A nanobody against a PaaI family thioesterase

The surface covered by this nanobody, on a PaaI family thioesterase from Sphingomonadales, comprised one face of a helix, the loop and strand that follow it, and the nearby N-terminus. Every structure and outcome described here was computed, with no affinity measurement behind it.

Target sequence: MALTPYAQALGIEIDHDEAGEPVLRVDYSNRVAGRPGFLHGGAMSGLMEMAGFAALQAELTRRGESMRLKPVNIQVEFMRGGTEQVTFAKGSVTRAGRRVALVNAEAWQDDRSKPIALAQIKVLLIPAE

Starting nanobody: QVQLQESGGGLVQPGGSLRLSCTASESIFDTYTVGWYRQISGKERELVARIDPKGGPTDYSDSVKGRFTITRDNTKNTVYLQMNSLKRGDTAVYYCNAQEPGIYEIKAIWGQGTQVTVSS

Predicted structure:
């Protein structure tokens, strides 16, 4: 799956877990830095948005239909500050209806049981020809 | 514009085998996810088997696991569905589908379909 120019500029990479599900990764660098020593909240949010869309895309391709995926809303809860280390994010589809999908995402660094942020994403599913 | 052409459908007895082929009008199978879907009369179209572009993970519906095998020959721009141990419940129109990967858009191309009938 091809990532956007925005993702490439931040150094975001897509990988897969043992089940073949997408997991996004970004190394710490000045491109994603916020206040000194910390990951920028916007970079963390963008990472989670893309992880959510990757998970949704992986599920929706099973339908075999053409569609556009339009984000309507993203809500982010920052649990802990991200530090100068690699950050991972993974999405999970909570509901994928005909016209609306709901997706969660989480971000973590060294301990997945202690996520640094959570996101909820609402996506409009627009049929295409 | 890319077009997909299915072939290999037909009439077969229960327990028999068929091999379906899907050939694309352009060389796309090394970058597209390709799948076989079927529509059983009176039901919605359902996924049968799917193969990722680089020979990555294959995905099969539970109803066909162990009996059907999807393979790809990129030199012939063709994807195959080998169907073994066919059952009357496999009777359907089988469609080839190719999907271009994208994070904000799914573009899908469908073939015209080929009939598979399992009957004694």
């Amino acid at each position: 799956m091809a990532l956007t120019p925005y993702a490439q500029a931040l150094g975001i990479e897509i990988d897969h877990d043992e089940a073949g599900e997408p997991v996004l990764r970004v190394d710490y660098s000045n491109r994603v830095a916020g206040r000194p020593g910390f990951l920028h909240g916007g970079a963390m949010s963008g990472l989670m948005e893309m992880a959510g869309f990757a998970a949704l895309q992986a599920e929706l391709t099973r339908r075999g239909e053409s569609m556009r995926l339009k984000p309507v809303n993203i809500q982010v809860e920052f649990m802990r500050g991200g530090t100068e280390q690699v950050t991972f994010a993974k999405g999970s589809v909570t509901r994928a209806g005909r016209r609306v999908a709901l997706v969660n995402a989480e971000a973590w660094q060294d301990d997945r049981s202690k996520p640094i942020a959570l996101a909820q994403i609402k996506v409009l599913l627009i049929p295409a020809e | 514009q890319v077009q997909l052409q299915e072939s290999g459908g037909g009439l077969v007895q229960p327990g028999g085998s068929l091999r379906l082929s899907c050939t694309a009008s352009e060389s796309i199978f090394d970058t597209y996810t390709v799948g076989w879907y079927r529509q059983i009369s009176g039901k919605e179209r359902e996924l049968v088997a799917r193969i990722d572009p680089k020979g990555g993970p294959t995905d099969y519906s539970d109803s066909v696991k162990g009996r059907f095998t999807i393979t790809r020959d990129n030199t012939k721009n063709t994807v195959y569905l080998q169907m073994n141990s066919l059952k009357r419940g496999d009777t359907a129109v089988y469609y080839c589908n190719a999907q271009e990967p994208g994070i904000y858009e799914i573009k899908a191309i469908w073939g015209q379909g080929t009939q598979v009938t399992v009957s004694s």

Residues are numbered sequentially along each chain, not by an antibody scheme. In the starting model, the binder's CDR3 lay against the target helix from M50 to T61 and paired backbones with the strand at M67 and L69. The binder's framework and CDR2 met the end of that helix and the turn beyond, where binder D59 formed a salt bridge with target R62. All mutations were in the binder, and each mutant was made from and compared with the running best, initially the starting design.

The mutant P57F replaced a CDR2 proline that had no lasting contact with the target. It was predicted to bind about as well as the start and was not kept. The phenylalanine found no steady partner either, so its added nonpolar surface apparently went unused.

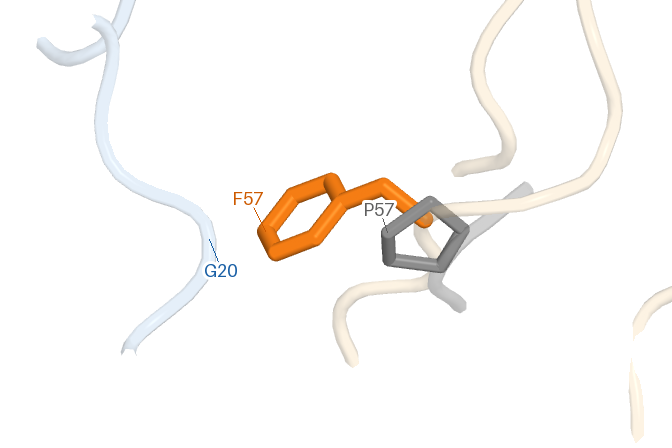
P57F near target G20, with the old side chain in gray, the new one in orange and target residues in blue. Here and below, any dashes link polar atoms that lie close in one sampled model; some don't hold up in repeat predictions, and the text doesn't count them.

Y104A removed a CDR3 ring that rested against target T4 and F53, at a position whose backbone hydrogen-bonded to target L69. The change was predicted to be severely damaging. Alanine kept the backbone bond and touched F53 but lost T4, while neighboring binder I103 slipped away from target M1, M50 and F53. A larger side chain probably both filled this space and steadied its neighbor.

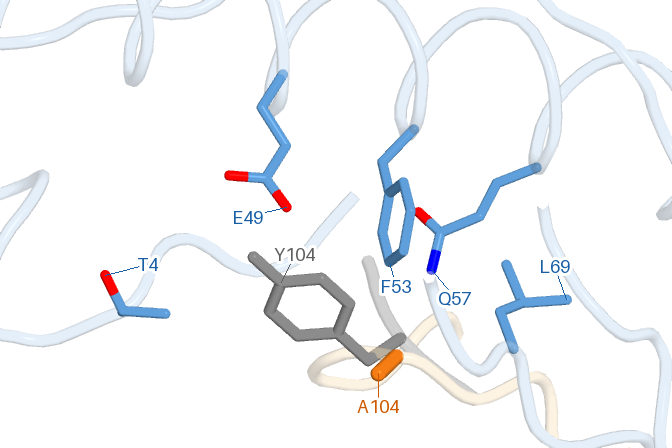
Y104A with target T4, E49, F53, Q57 and L69.

I106R put a charge in place of an isoleucine that nestled among target Q57, L60, T61 and M67 and paired with the M67 backbone. The mutant was a far poorer predicted binder. No reliable bound arrangement emerged, so its contacts could not be read. A long, charged side chain was probably ill suited to this largely nonpolar space between helix and strand.

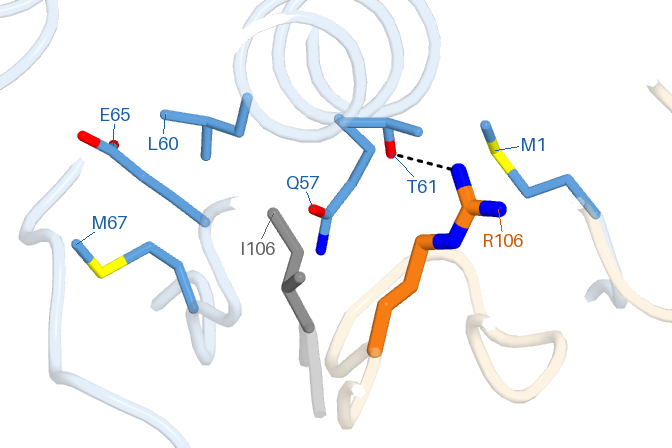
I106R with target Q57, L60, T61 and M67.

I103L altered the CDR3 residue lying against target M1, M50 and F53. This mutant was predicted to bind more tightly and became the running best. Leucine gave up M1, retained M50 and F53, and reached A54. Moving the branch point away from the backbone may have let the side chain settle more closely onto the helix.

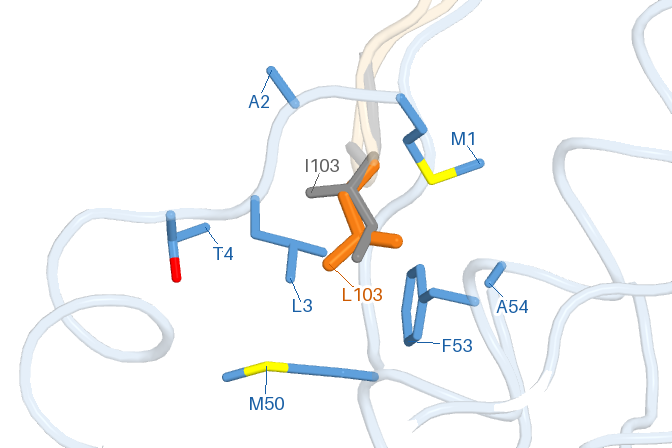
I103L with target M1, M50, F53 and A54.

P101L+L103Y changed that leucine again, together with a proline that had touched target M1. The pair was predicted to be advantageous and was carried forward. Binder L101 leaned on target T61 and made a backbone hydrogen bond with A2. Binder Y103 spanned target M1, T4, M50 and F53, hydrogen-bonded to E49, and reached Q57 through its backbone. Replacing proline frees a backbone NH, and tyrosine offers a broad face, so either mutation could have helped.

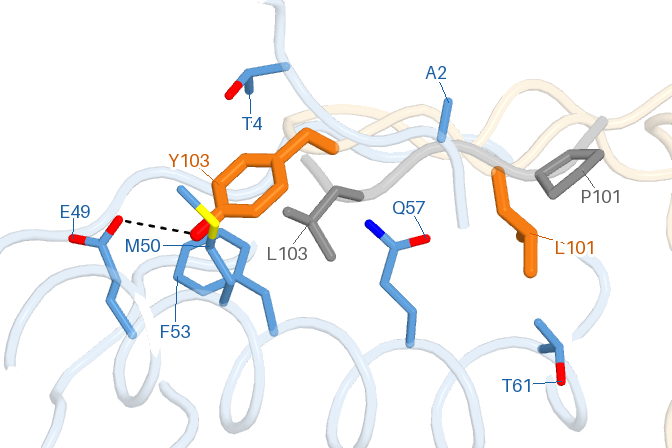
P101L+L103Y with target A2, T4, E49, M50, F53, Q57 and T61.

D30R+Q99L+Y103I combined changes to that tyrosine, to a CDR1 aspartate with no steady contact, and to a glutamine that touched target T61 and G64 and hydrogen-bonded to the T61 backbone. The mutant was predicted to bind more weakly and was dropped. Binder R30 stayed clear of the target, L99 kept the packing without the hydrogen bond, and I103 covered the tyrosine's patch but lost the bond to target E49. This mutant alone could not show which change was costly.

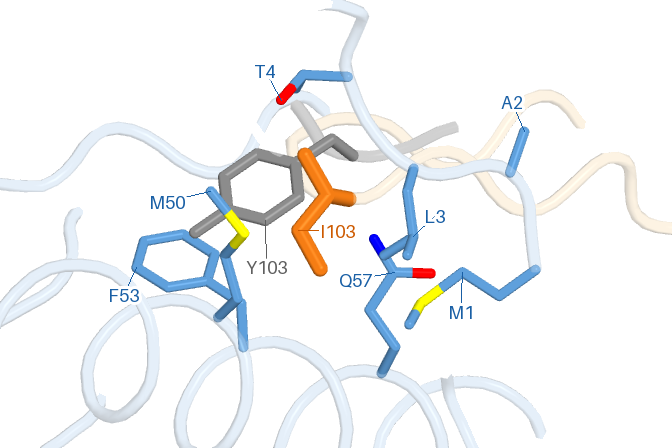
Y103I with target M1, T4, M50, F53 and Q57.

P57F+G102L replaced the CDR2 proline, by now touching target G20, and a CDR3 glycine whose backbone bonded to target Q57. The pair was predicted to be tolerated, leaving the running best unchanged. Binder F57 met target H16 as well as G20, and L102 made only the same backbone bond. Position 102 seemed to contribute through its main chain.

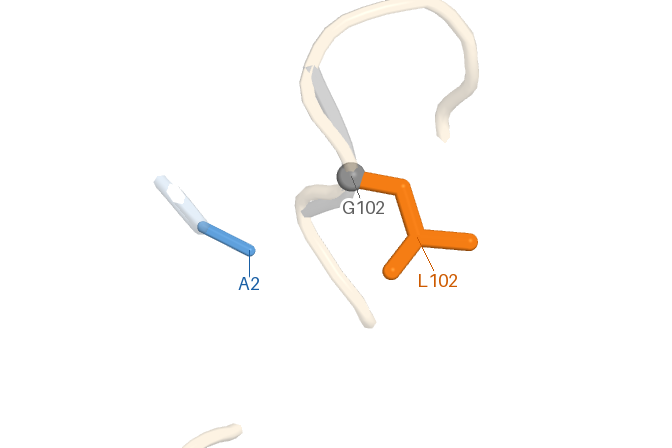
G102L beside target A2.

G102P+E105N changed the same glycine and a glutamate that lay against target R68. The result was a poorer predicted binder. Proline kept the bond to target Q57, while asparagine stayed against R68 and added a backbone bond to Q57. However, binder Y103 lost its bond to target E49, and binder R50 lost contacts with A58 and T61. A stiffer loop or the removal of a negative charge beside R68 might have been responsible.

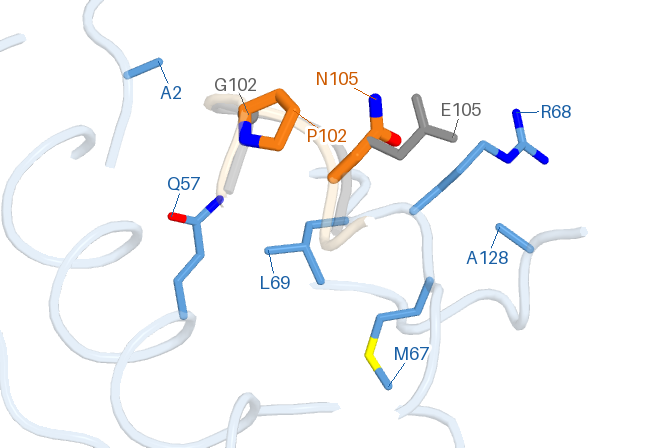
G102P+E105N with target A2, Q57, M67, R68 and L69.

In L101M+Y104L+E105R, the outgoing leucine had contacted target A2 and T61, the tyrosine L69 and P71, and the glutamate R68. Predicted binding was essentially unchanged, and the mutant was not adopted. Binder M101 preserved its contacts and added target Q57, L104 fitted against F53, L69 and P71, and R105 only grazed the surface. Position 104 apparently did not need a ring, although gains and losses could have cancelled.

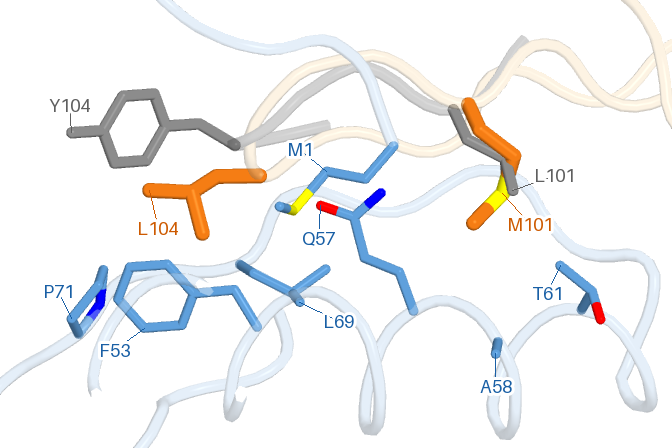
L101M+Y104L with target M1, F53, Q57, T61, L69 and P71.

Q99L+Y103I revisited the glutamine at target T61 and G64 and the tyrosine over M50 and F53, this time leaving binder D30 alone. It was predicted to bind about as tightly as the running best, which stayed in place. The side-chain hydrogen bonds to target T61 and E49 disappeared, but packing persisted and binder I103 also reached target L3. The comparison suggested that D30R had contributed to the earlier decline, though no contact at position 30 explained it.

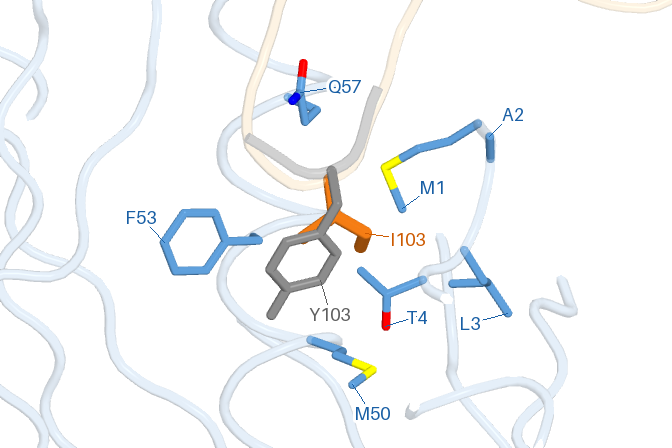
Y103I with target M1, L3, T4, M50 and F53.

Q99R introduced arginine where glutamine had touched target G64 and bonded to the T61 backbone. It was predicted to bind far more weakly, and the complex could not be modelled with confidence. The site at the helix end was probably too confined for arginine, and the positive charges of target R62 and binder R50 may have added to the difficulty.

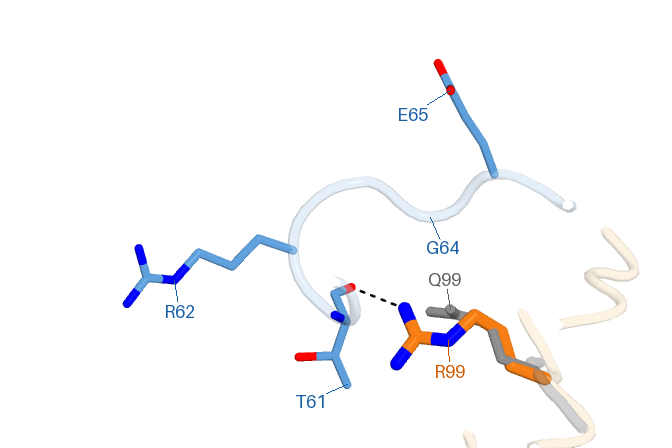
Q99R with target T61, R62, G64 and E65.

T31N exchanged a CDR1 residue that made no persistent contact. The mutation was predicted to be neutral and was not retained. Asparagine likewise stayed off the target, consistent with a position outside the interface.

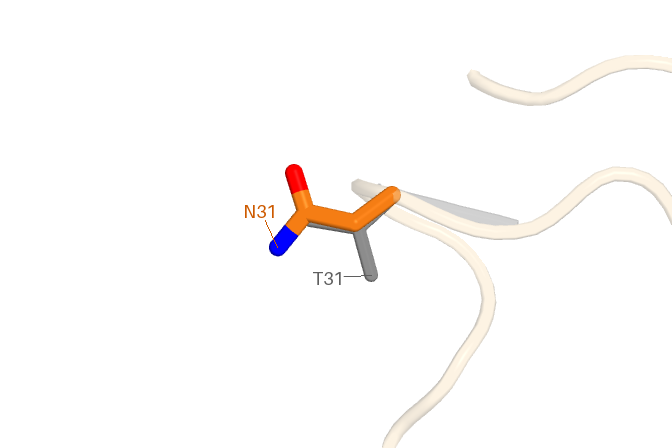
T31N, with no target residue near enough to be drawn.

Q99L+G102L+Y104K replaced the glutamine at target T61 and G64, the glycine bonded to Q57, and the tyrosine at L69 and P71. This mutant was a better predicted binder and became the running best. Binder K104 lay along target F53, L69 and P71, made backbone bonds with Q57 and L69, and formed a salt bridge with E49, which binder Y103 released. L99 kept its packing and L102 its backbone bond. Lysine plausibly suited the site by supplying a nonpolar stem and a charged tip, but its effect was not separated from those of the leucines.

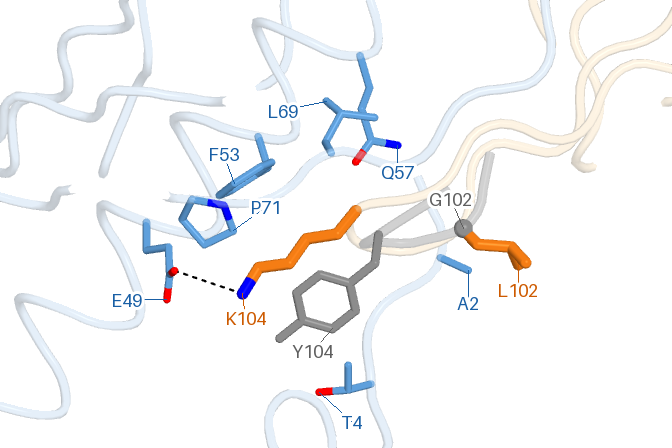
G102L+Y104K with target E49, F53, Q57, L69 and P71.

L102N made polar a residue whose only steady contact was its backbone bond to target Q57. The change was predicted to be tolerated, and leucine stayed in the running best. Asparagine made the same bond, supporting the view that the side chain here mattered little.

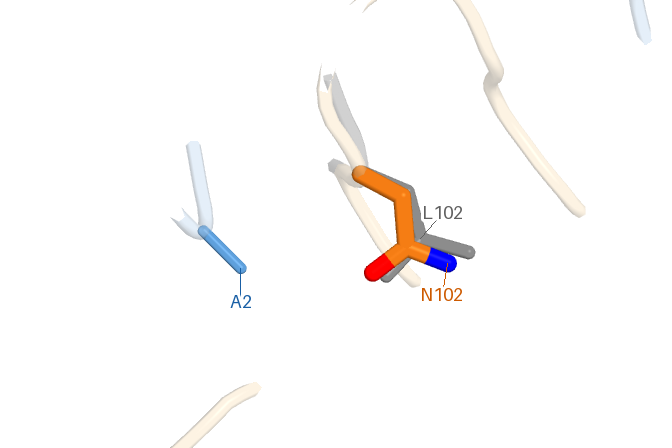
L102N beside target A2.

L99H replaced the leucine resting on target T61 and G64. It was predicted to be highly damaging. Histidine kept both contacts and even restored a hydrogen bond to the T61 backbone, but binder Y37 lost contacts with target R62 and R63, and binder L47 left R62. Binder R50 also came close to the like-charged target R62. The rigid ring may have disturbed the seating of the framework in a way that glutamine and leucine did not.

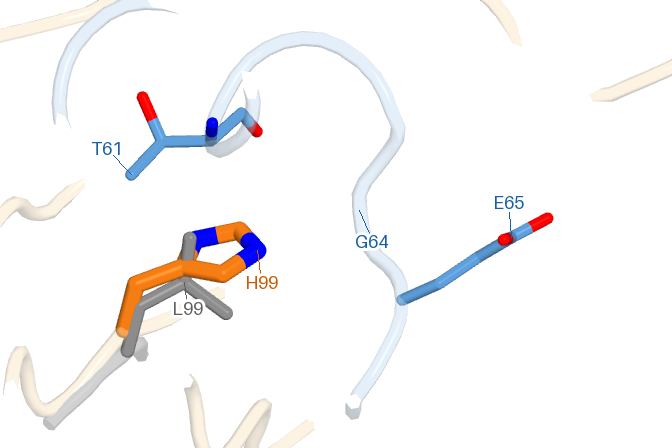
L99H with target T61, G64 and E65.

Y103I, now on its own, removed the ring covering target M1, T4, M50 and F53. The mutant was predicted to bind more weakly. Isoleucine gained a backbone bond to target Q57 but packed against only M1 and M50, and binder K104 lost its salt bridge with E49 and contacts with Q57 and L69. Since isoleucine had been tolerated in Q99L+Y103I, where position 104 was still tyrosine, the ring at 103 may have mattered more once it had a flexible lysine to support.

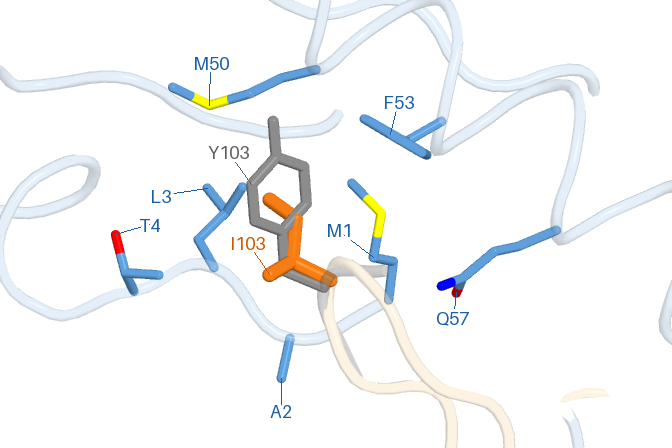
Y103I with target M1, T4, M50, F53 and Q57.

L101F enlarged a residue that touched target M1 and T61 and paired with the A2 backbone. It yielded a poorer predicted binder. Phenylalanine kept those contacts and added target Q57, yet binder Y37 lost its backbone-directed bonds to target R62 and G64 and its contact with R63. The ring may have shifted the binder, whereas flexible methionine had been accommodated in combination.

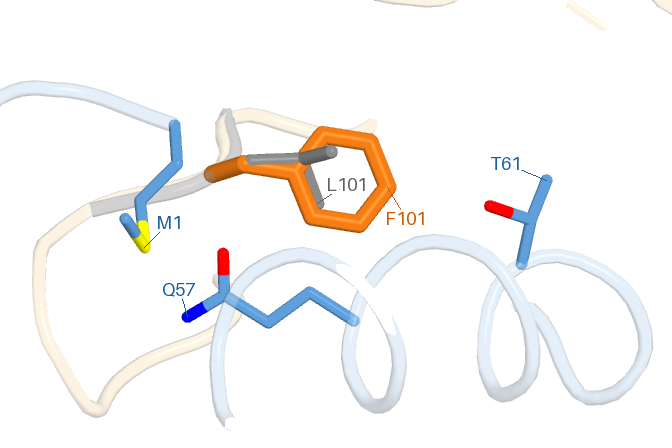
L101F with target M1, Q57 and T61.

The best design overall carried Q99L+P101L+G102L+I103Y+Y104K relative to the start. It was predicted to bind far more tightly than the starting nanobody, with a confidently modelled interface.

Final nanobody: QVQLQESGGGLVQPGGSLRLSCTASESIFDTYTVGWYRQISGKERELVARIDPKGGPTDYSDSVKGRFTITRDNTKNTVYLQMNSLKRGDTAVYYCNALELLYKEIKAIWGQGTQVTVSS

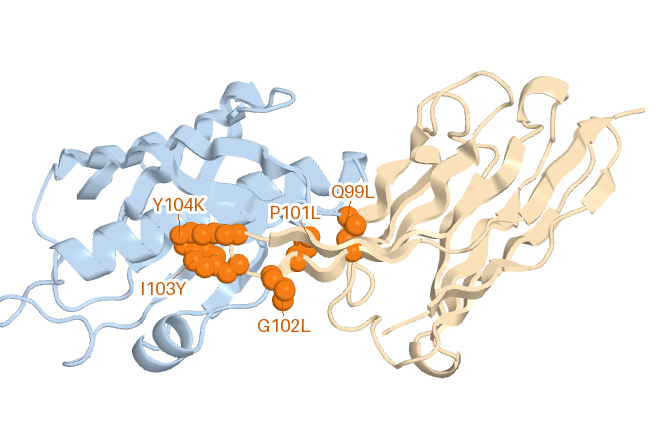
The final complex, with the target in pale blue, the binder in pale orange and side chains that differ from the start as orange spheres.

The predictions favored a CDR3 that paired backbones with target A2, M67 and L69 and covered the helix with nonpolar surface. At binder position 103 they favored tyrosine over target M50 and F53, especially beside a lysine at 104 that could reach target E49. Position 104 needed more bulk than alanine, and 106 was best left as isoleucine against target L60 and M67. Near target T61, leucine suited 99 and 101, with glutamine also acceptable at 99. Positions 31, 57 and 102 offered little to gain from the side chains tried. The predictions disfavored arginine at 99 or 106 and rings at 99 or 101, where added contacts came with a loosening of the framework's hold around target R62.